The surface we want to cover is a broad, mostly greasy face built from strands of the target, with a rim of charged side chains and a few loops folding in at the edges. The target is the bacterial transcription elongation factor GreAB, or perhaps one domain of it. The binder is a nanobody, a single antibody domain that reaches out with three loops, CDR1, CDR2 and CDR3. Every structure and every verdict on binding here is computed; nobody has measured any of them.

Target sequence: MSTMTSNRTIYITKADMTRLRSLIESMKSSREDLKTLRAELDQAQVVTAEELPEDVISMNSKASLRDLETDELMVYTLVFPAKANIDEGMISVLAPIGTAMLGRKVGDEFAWQIPAGTVRLKVENVLYQPEAAGHFNL

Starting binder sequence: EVQLQESGGGLVQAGGSLRLSCAASGSIFPFDPMGWYRQAPGKQREVVAVIITPRRIYYVDSVKGRFTISRDNAKNTVYLQMNSLKPEDTAVYYCNVEILFTDEPDEWGKGTLVTVSS

Predicted structure:
């Protein structure tokens, strides 16, 4: 499994934190890959939807990521697992990339290790954020 | 669930060519890294080639210029064209995918034997 790294505290709304904690608790506690997500949630700054900066990736946000070596652009929507859909570009928060996206803001970078070296991505834009759009029933 | 099926291994004389294929089933995103590894008898498994996109490809030095990795996302298939084969290329070749965009575990194929005779 690739290792994800970040040097920033993430922001999460109270509503998203509640749902994410419920999701993790509903899963078997022996899953090692959940340790990273739990640790990030434990360190997150919890805010209200009104306090959430518009450039932060919240649940159901659509964001663009830039590969810093190749300059290729990826556009994905961060979703809960039941809504994941490869054809629609909907990435589960439980996927390694989804966990790395959660709570990051425009300008944040993150990386993972593969045999070919380090892949570095940068959050370039948040194209849709439910909180900024007033969409609270997602 | 992701599953990998390799094909194309076999016996070939030195200087010859083989083309390995690895078909994946299940949810694989275009940016999930796919690659080929090999293990010779008595040795550790080593990376041969990894592809993420046509612009991000890695080869171990010993195969550069002889092997070509490519990917067909419409077929969820990765290929390894092996030219100018040498006896030291003899190994079991394994396909691998690193699953970064779903919550599935990384997957390995069962391997396909390539034997290069002198």

Numbers simply count along each chain as shown, not by an antibody scheme. In the starting model, the binder's Phe29 and Phe101 share a greasy patch around the target's Tyr76 and Ile91, and Phe31 sits nearby on Met74. CDR2 brings Arg55 and Arg56 to the target's acidic rim at Asp67, Glu69 and Glu72. In CDR3, the backbone of Leu100 pairs with the backbone of the target's Ile97. This start is our first baseline, and each trial is compared with the baseline of the moment.

## Trial 1: positions 29 and 101

The replacements are Phe29Leu in CDR1 and Phe101Leu in CDR3. Both phenylalanines rest on the target's Tyr76 and Ile91; Phe29 also meets Ile86, and Phe101 meets Ile97. As long as both replacements are included, the binder is predicted to underperform the baseline by a wide margin, so the baseline stays. The model settles on no reliable placement for either leucine. Losing aromatic surface may be part of the reason, but the pair can't be split here.

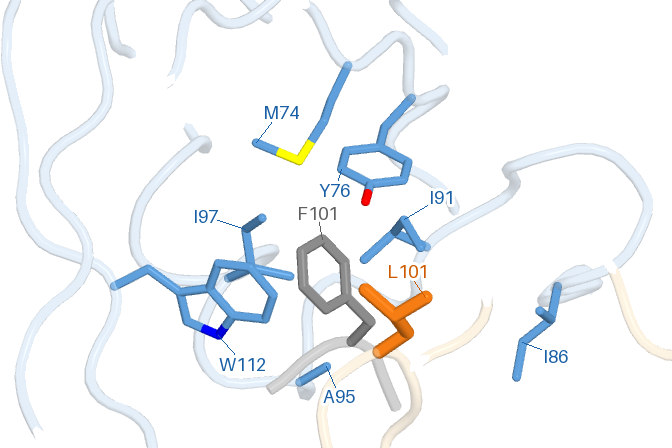
Close-up of Phe101Leu, old side chain gray and new one orange, with the target's Met74, Tyr76, Ile91 and Ile97 among the residues in blue. The close-ups each come from a single predicted structure, whose polar contacts are dashed; the text counts only contacts that most of the models share.

## Trial 2: positions 29 and 99

We return to Phe29, on Tyr76, Ile86 and Ile91, and try Phe29Ser. With it comes Ile99Arg in CDR3, where the isoleucine only grazes the target's Pro96. The two together are expected to improve binding greatly, and both carry forward into a new baseline. Ser29 keeps only Ile86, and Arg99 still just grazes Pro96. Elsewhere, Ser27 now hydrogen-bonds to the target's Asp87, and the binder's Asp103 forms a salt bridge with Arg31. Those polar contacts may help, though we can't say which replacement matters.

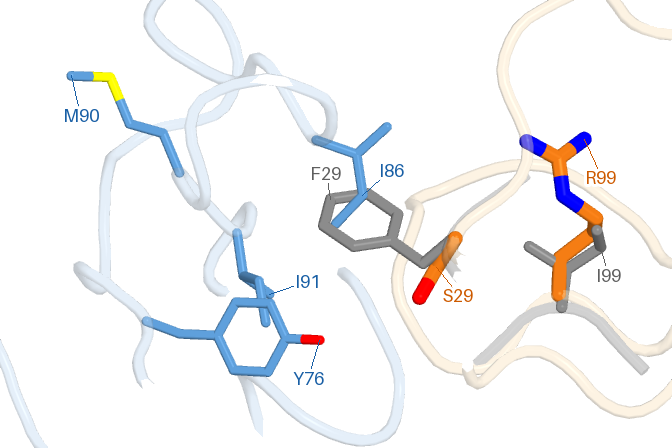
Close-up of Phe29Ser and Ile99Arg, with the target's Tyr76, Ile86, Met90 and Ile91.

## Trial 3: positions 31 and 100

Here we have Phe31Ser in CDR1 and Leu100Tyr in CDR3. Phe31 rests on the target's Met74. Leu100 lies against Pro96 and Trp112, while its backbone bonds to that of Ile97. The double variant's engagement with the target likely fades, and badly; the baseline stays. Neither new side chain gets a trustworthy position, so there are no contacts to read. Serine offers little greasy surface to Met74, which may hurt, but the tyrosine is equally under suspicion.

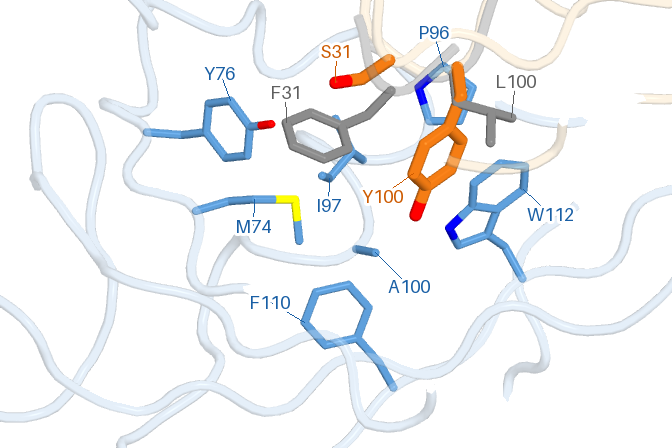
Close-up of Leu100Tyr and Phe31Ser, with the target's Met74, Tyr76, Pro96, Ile97 and Trp112 among the residues drawn.

## Trial 4: positions 101 and 103

Both replacements are in CDR3: Phe101Leu and Asp103Phe. Phe101 covers the target's Met74, Tyr76, Ile91 and Ile97. Asp103 pairs with Arg31 and touches Leu94, though it also sits near Asp33, a like charge. The complex between the target and this variant is predicted to bind far less tightly than the baseline, which stays. The model again gives no dependable placement for the new side chains. Phenylalanine has no charge to offer Arg31, and leucine is no aromatic; either loss could contribute.

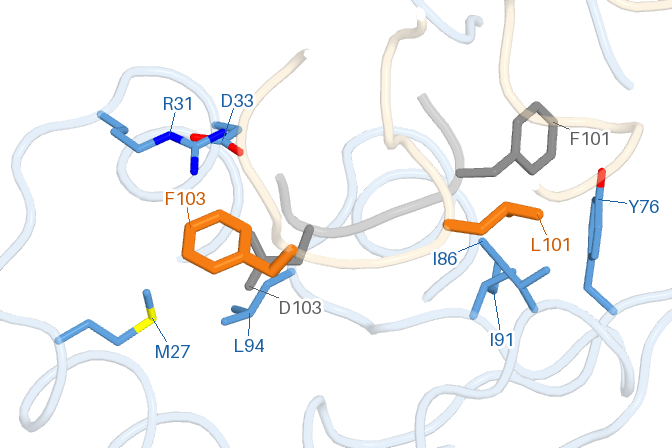
Close-up of Phe101Leu and Asp103Phe, with the target's Arg31, Asp33, Tyr76, Ile91 and Leu94 among the residues drawn.

## Trial 5: position 56

Now a single replacement in CDR2, Arg56Leu. The arginine makes salt bridges with the target's Asp67 and Glu69, and its side chain hydrogen-bonds to the backbone of Thr118. It also lies against Val119. The variant's affinity probably sinks below the baseline, a plain loss, and the arginine stays. Leu56 keeps only Glu69, and neighboring Thr53 and Arg55 lose hydrogen bonds too. The likely reason is charge: leucine can't answer two acidic residues.

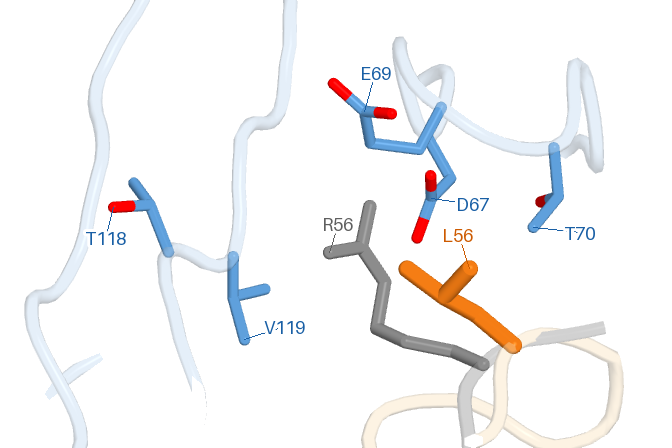
Close-up of Arg56Leu, with the target's Asp67, Glu69, Thr70, Thr118 and Val119.

## Trial 6: positions 31 and 102

The replacements are Phe31Tyr in CDR1, on the target's Met74, and Thr102Leu in CDR3, where the threonine touches Ile86. What happens to binding with this pair, by prediction, is that it goes down a long way. The baseline holds. Tyr31 still reaches Met74, but Leu102 finds no lasting contact, and Phe101 lets go of Met74. The added hydroxyl of tyrosine may sit poorly in greasy surroundings, yet these contacts don't explain so large a drop.

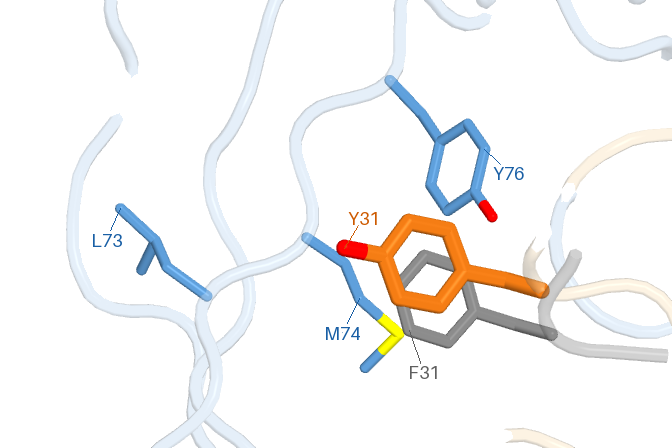
Close-up of Phe31Tyr, with the target's Leu73, Met74 and Tyr76.

## Trial 7: positions 100 and 103

Two CDR3 replacements again: Leu100Asp and Asp103Gly. Leu100 lies on the target's Pro96 and Trp112, with its backbone bonded to Ile97's. Asp103 holds the salt bridge to Arg31 and touches Leu94. As long as both replacements are included, the binder is predicted to underperform the baseline heavily, so neither is kept. No new contacts can be read with confidence. Glycine has no side chain to pair with Arg31, which is a likely cost, while the share owed to Asp100 stays open.

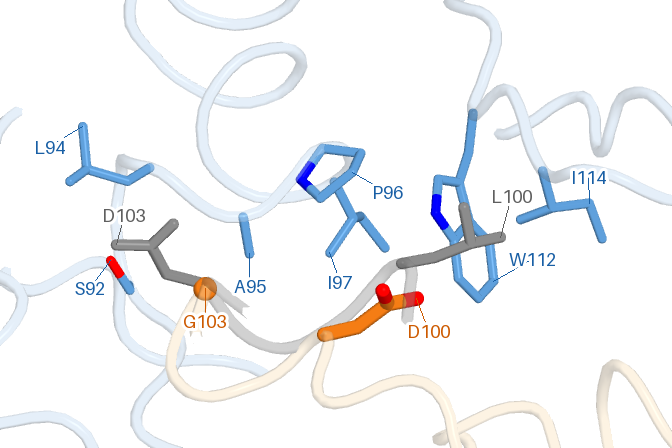
Close-up of Leu100Asp and Asp103Gly, with the target's Leu94, Pro96, Ile97 and Trp112 among the residues drawn.

## Trial 8: positions 53 and 58

In CDR2 we try Thr53Ser and Tyr58Trp. Thr53 hydrogen-bonds to the target's Glu72 and rests against it; Tyr58 covers Ala116. This pair is expected to leave binding about as it is, and the baseline stays. Ser53 keeps the hydrogen bond, and Trp58 still covers Ala116. Serine retains threonine's hydroxyl and tryptophan is still aromatic, which probably explains the calm.

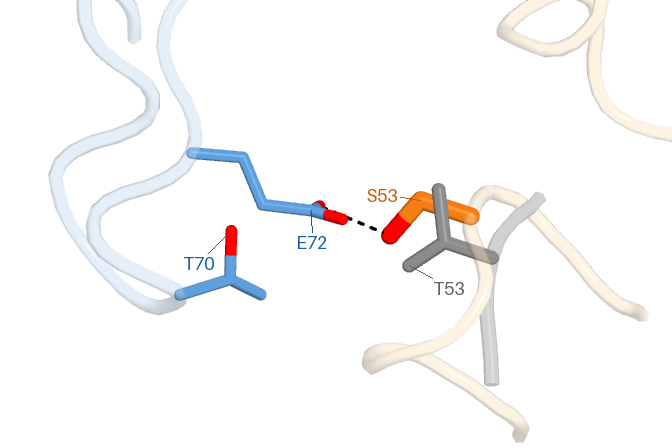
Close-up of Thr53Ser, with the target's Thr70 and Glu72.

## Trial 9: position 31

Phe31Val comes alone this time, at the CDR1 position resting on the target's Met74. The variant's engagement with the target likely remains steady, and the baseline is unchanged. Val31 merely brushes Tyr76. Ser27 loses its hydrogen bond to Asp87 and Thr53 loses Glu72, while Tyr37 gains Pro115 and Ile52 gains Ala116. Perhaps these gains offset the losses; valine is smaller, but still greasy.

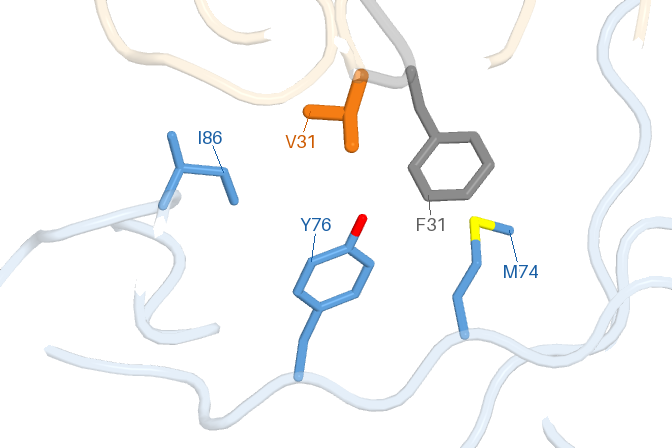
Close-up of Phe31Val, with the target's Met74, Tyr76 and Ile86.

## Trial 10: position 100

Another single replacement, Leu100Arg in CDR3. The leucine touches the target's Pro96 and Trp112, and its backbone bonds to that of Ile97. The complex between the target and this variant is predicted to bind more tightly than the baseline, a plain gain, so Arg100 carries forward. The backbone bond survives, and the side chain now covers Ile97 as well as Pro96 and Trp112. Arginine's greater length probably helps it cover more.

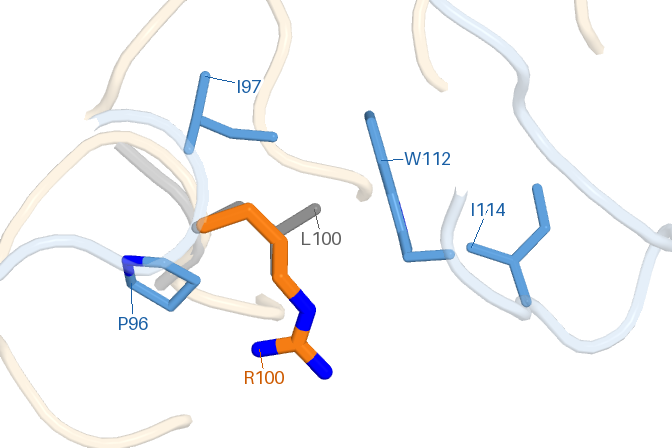
Close-up of Leu100Arg, with the target's Pro96, Ile97, Trp112 and Ile114.

## Trial 11: position 29

We go back to CDR1 with Ser29Lys. In the current baseline, Ser29 hydrogen-bonds to the target's Tyr76 and touches Ile86. The variant's affinity probably sinks far below the baseline, and the serine stays. That is a puzzle, because Lys29 keeps Ile86 and gains a salt bridge with Asp87. Still, Thr102 loses Ile86 and Phe101 loses Trp112. The contacts alone don't account for the size of the fall.

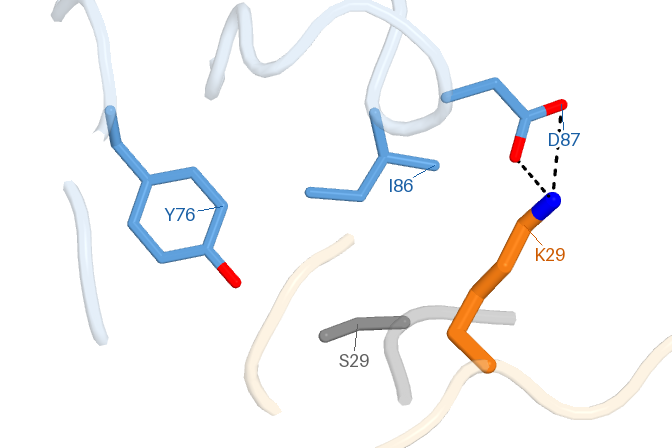
Close-up of Ser29Lys, with the target's Tyr76, Ile86 and Asp87.

## Trial 12: positions 27 and 58

The pair is Ser27Ala in CDR1 and Tyr58Phe in CDR2. Ser27 lies at the fringe, near the target's Ile86 and Asp87, and Tyr58 covers Ala116. What happens to binding, by prediction, is that it stays put, and so does the baseline. Ala27 still grazes Ile86, and Phe58 covers both Pro115 and Ala116. Phenylalanine keeps the aromatic ring, which is probably what this spot uses.

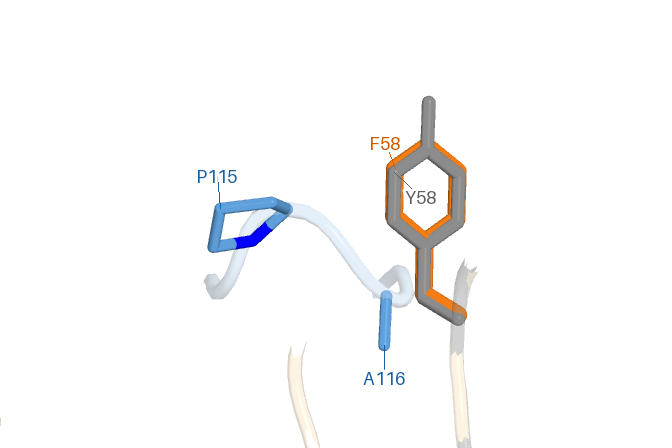
Close-up of Tyr58Phe, with the target's Pro115 and Ala116.

## Trial 13: position 101

Phe101Trp is tested alone. The phenylalanine touches the target's Met74, Tyr76, Ile91, Ile97 and Trp112. As long as Phe101Trp is included, the binder is predicted to track the baseline closely, so it isn't adopted. Trp101 gives up Trp112 but reaches Leu65 and Leu121, while Arg56 loses its salt bridge with Asp67. A large aromatic remains in the greasy patch, which likely keeps things level.

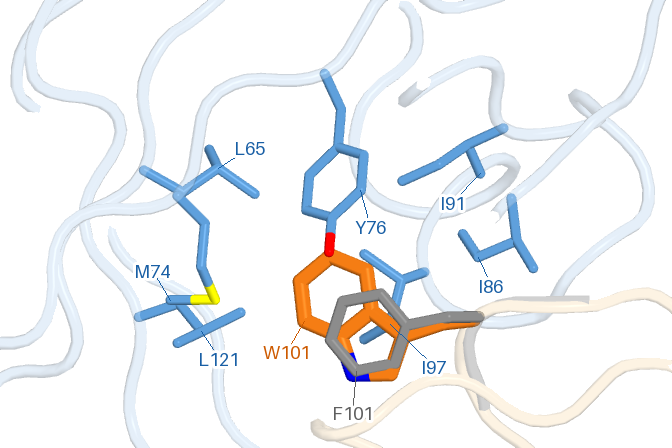
Close-up of Phe101Trp, with the target's Leu65, Met74, Tyr76, Ile91 and Leu121 among the residues drawn.

## Trial 14: positions 31 and 58

We combine Phe31Tyr, at the CDR1 residue on the target's Met74, with Tyr58Phe, at the CDR2 residue on Ala116. The pair is expected to weaken binding, plainly though not drastically, and the baseline stays. Tyr31 holds Met74, and Phe58 even adds Ile114 and Gly117, but Phe101 loses Met74 and Thr102 loses Ile86. Since Tyr58Phe was level beside Ser27Ala, suspicion leans toward the more polar tyrosine at 31, without proof.

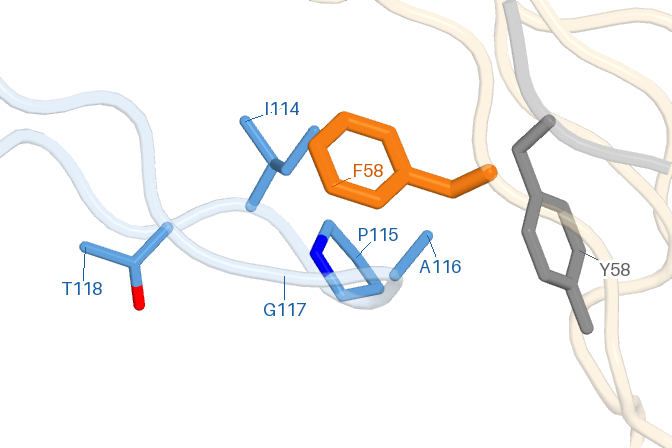
Close-up of Tyr58Phe, with the target's Ile114, Pro115, Ala116, Gly117 and Thr118.

## Trial 15: positions 55 and 99

The replacements are Arg55Ile in CDR2 and Arg99Leu in CDR3. The side chain of Arg55 hydrogen-bonds to the backbone of the target's Thr70 and lies on Thr70 and Glu72; Arg99 just grazes Pro96. This variant's engagement with the target likely intensifies, a plain gain, and both replacements carry forward. Ile55 keeps Thr70 and Glu72 without the hydrogen bond, and Leu99 still only grazes Pro96. Phe31 gains Glu72, while Arg56 loses its salt bridge with Asp67. The contacts don't clearly explain the gain, or divide it between the two.

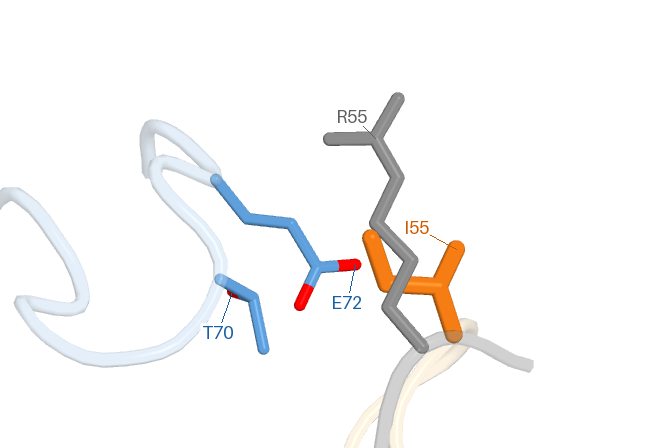
Close-up of Arg55Ile, with the target's Thr70 and Glu72.

## Trial 16: positions 54 and 100

We try Pro54Arg in CDR2, where the proline skims the target's Glu72, and Arg100Ser in CDR3. Arg100 hydrogen-bonds to Ser2 and covers Ile97 and Trp112, with its backbone still bonded to Ile97's. The complex between the target and this variant is predicted to bind less tightly than the baseline, a plain loss, so neither is kept. Arg54 finds no lasting partner. Ser100 keeps the backbone bond and hydrogen-bonds to Trp112, but loses Ser2 and Ile97. The shorter side chain probably costs coverage, though Arg54 may share the blame.

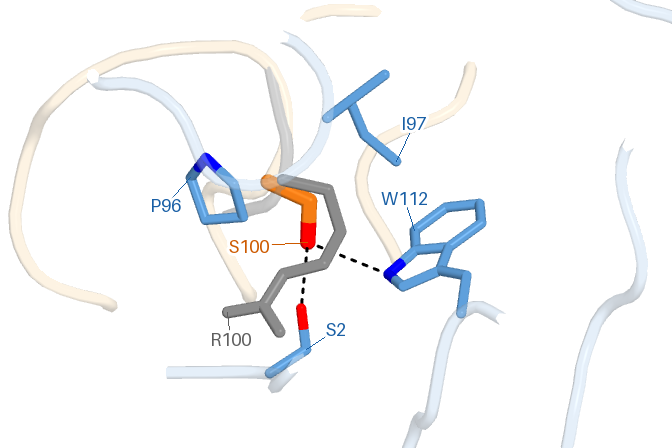
Close-up of Arg100Ser, with the target's Ser2, Pro96, Ile97 and Trp112.

## Where the baseline ends up

The overall best is the design from trial 15, predicted to bind far better than the start. It carries Phe29Ser, Arg55Ile, Ile99Leu and Leu100Arg.

Best binder sequence: EVQLQESGGGLVQAGGSLRLSCAASGSISPFDPMGWYRQAPGKQREVVAVIITPIRIYYVDSVKGRFTISRDNAKNTVYLQMNSLKPEDTAVYYCNVELRFTDEPDEWGKGTLVTVSS

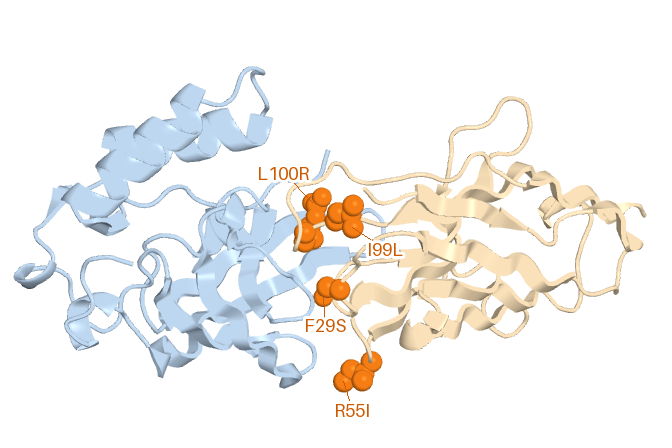
The whole final complex, target in pale blue and binder in pale orange, with the side chains that differ from the start as orange spheres.

## What this target wants from a binder

The predictions favor a large aromatic at binder position 101, over the target's Tyr76, Ile91 and Ile97. Tryptophan matches phenylalanine there, while leucine appears only in pairs that fall far behind. Position 31, near Met74, seems to prefer a greasy side chain: valine holds level, but tyrosine and serine appear only in losing pairs.

Position 100 favors arginine, which improves on leucine by itself and covers Ile97 and Trp112. Serine, aspartate and tyrosine all sit in losing pairs. At 56, keep arginine facing the acidic rim, since leucine alone costs binding, even though the salt bridge to Asp67 comes and goes. At 103, aspartate facing Arg31 looks worth keeping; both pairs that remove it drop sharply, but their partners are suspects too.

At 29, serine arrives in a much improved pair, and lysine alone is a heavy loss despite its new salt bridge. Isoleucine at 55 is favored only alongside Leu99. Positions 27, 53 and 58 tolerate the conservative changes tried, with 58 aromatic throughout.

So the predictions favor aromatic cover at the center, arginines at 56 and 100, and an acid opposite Arg31. They advise against shrinking 101, adding polarity at 31, or trusting one new salt bridge to rescue a design.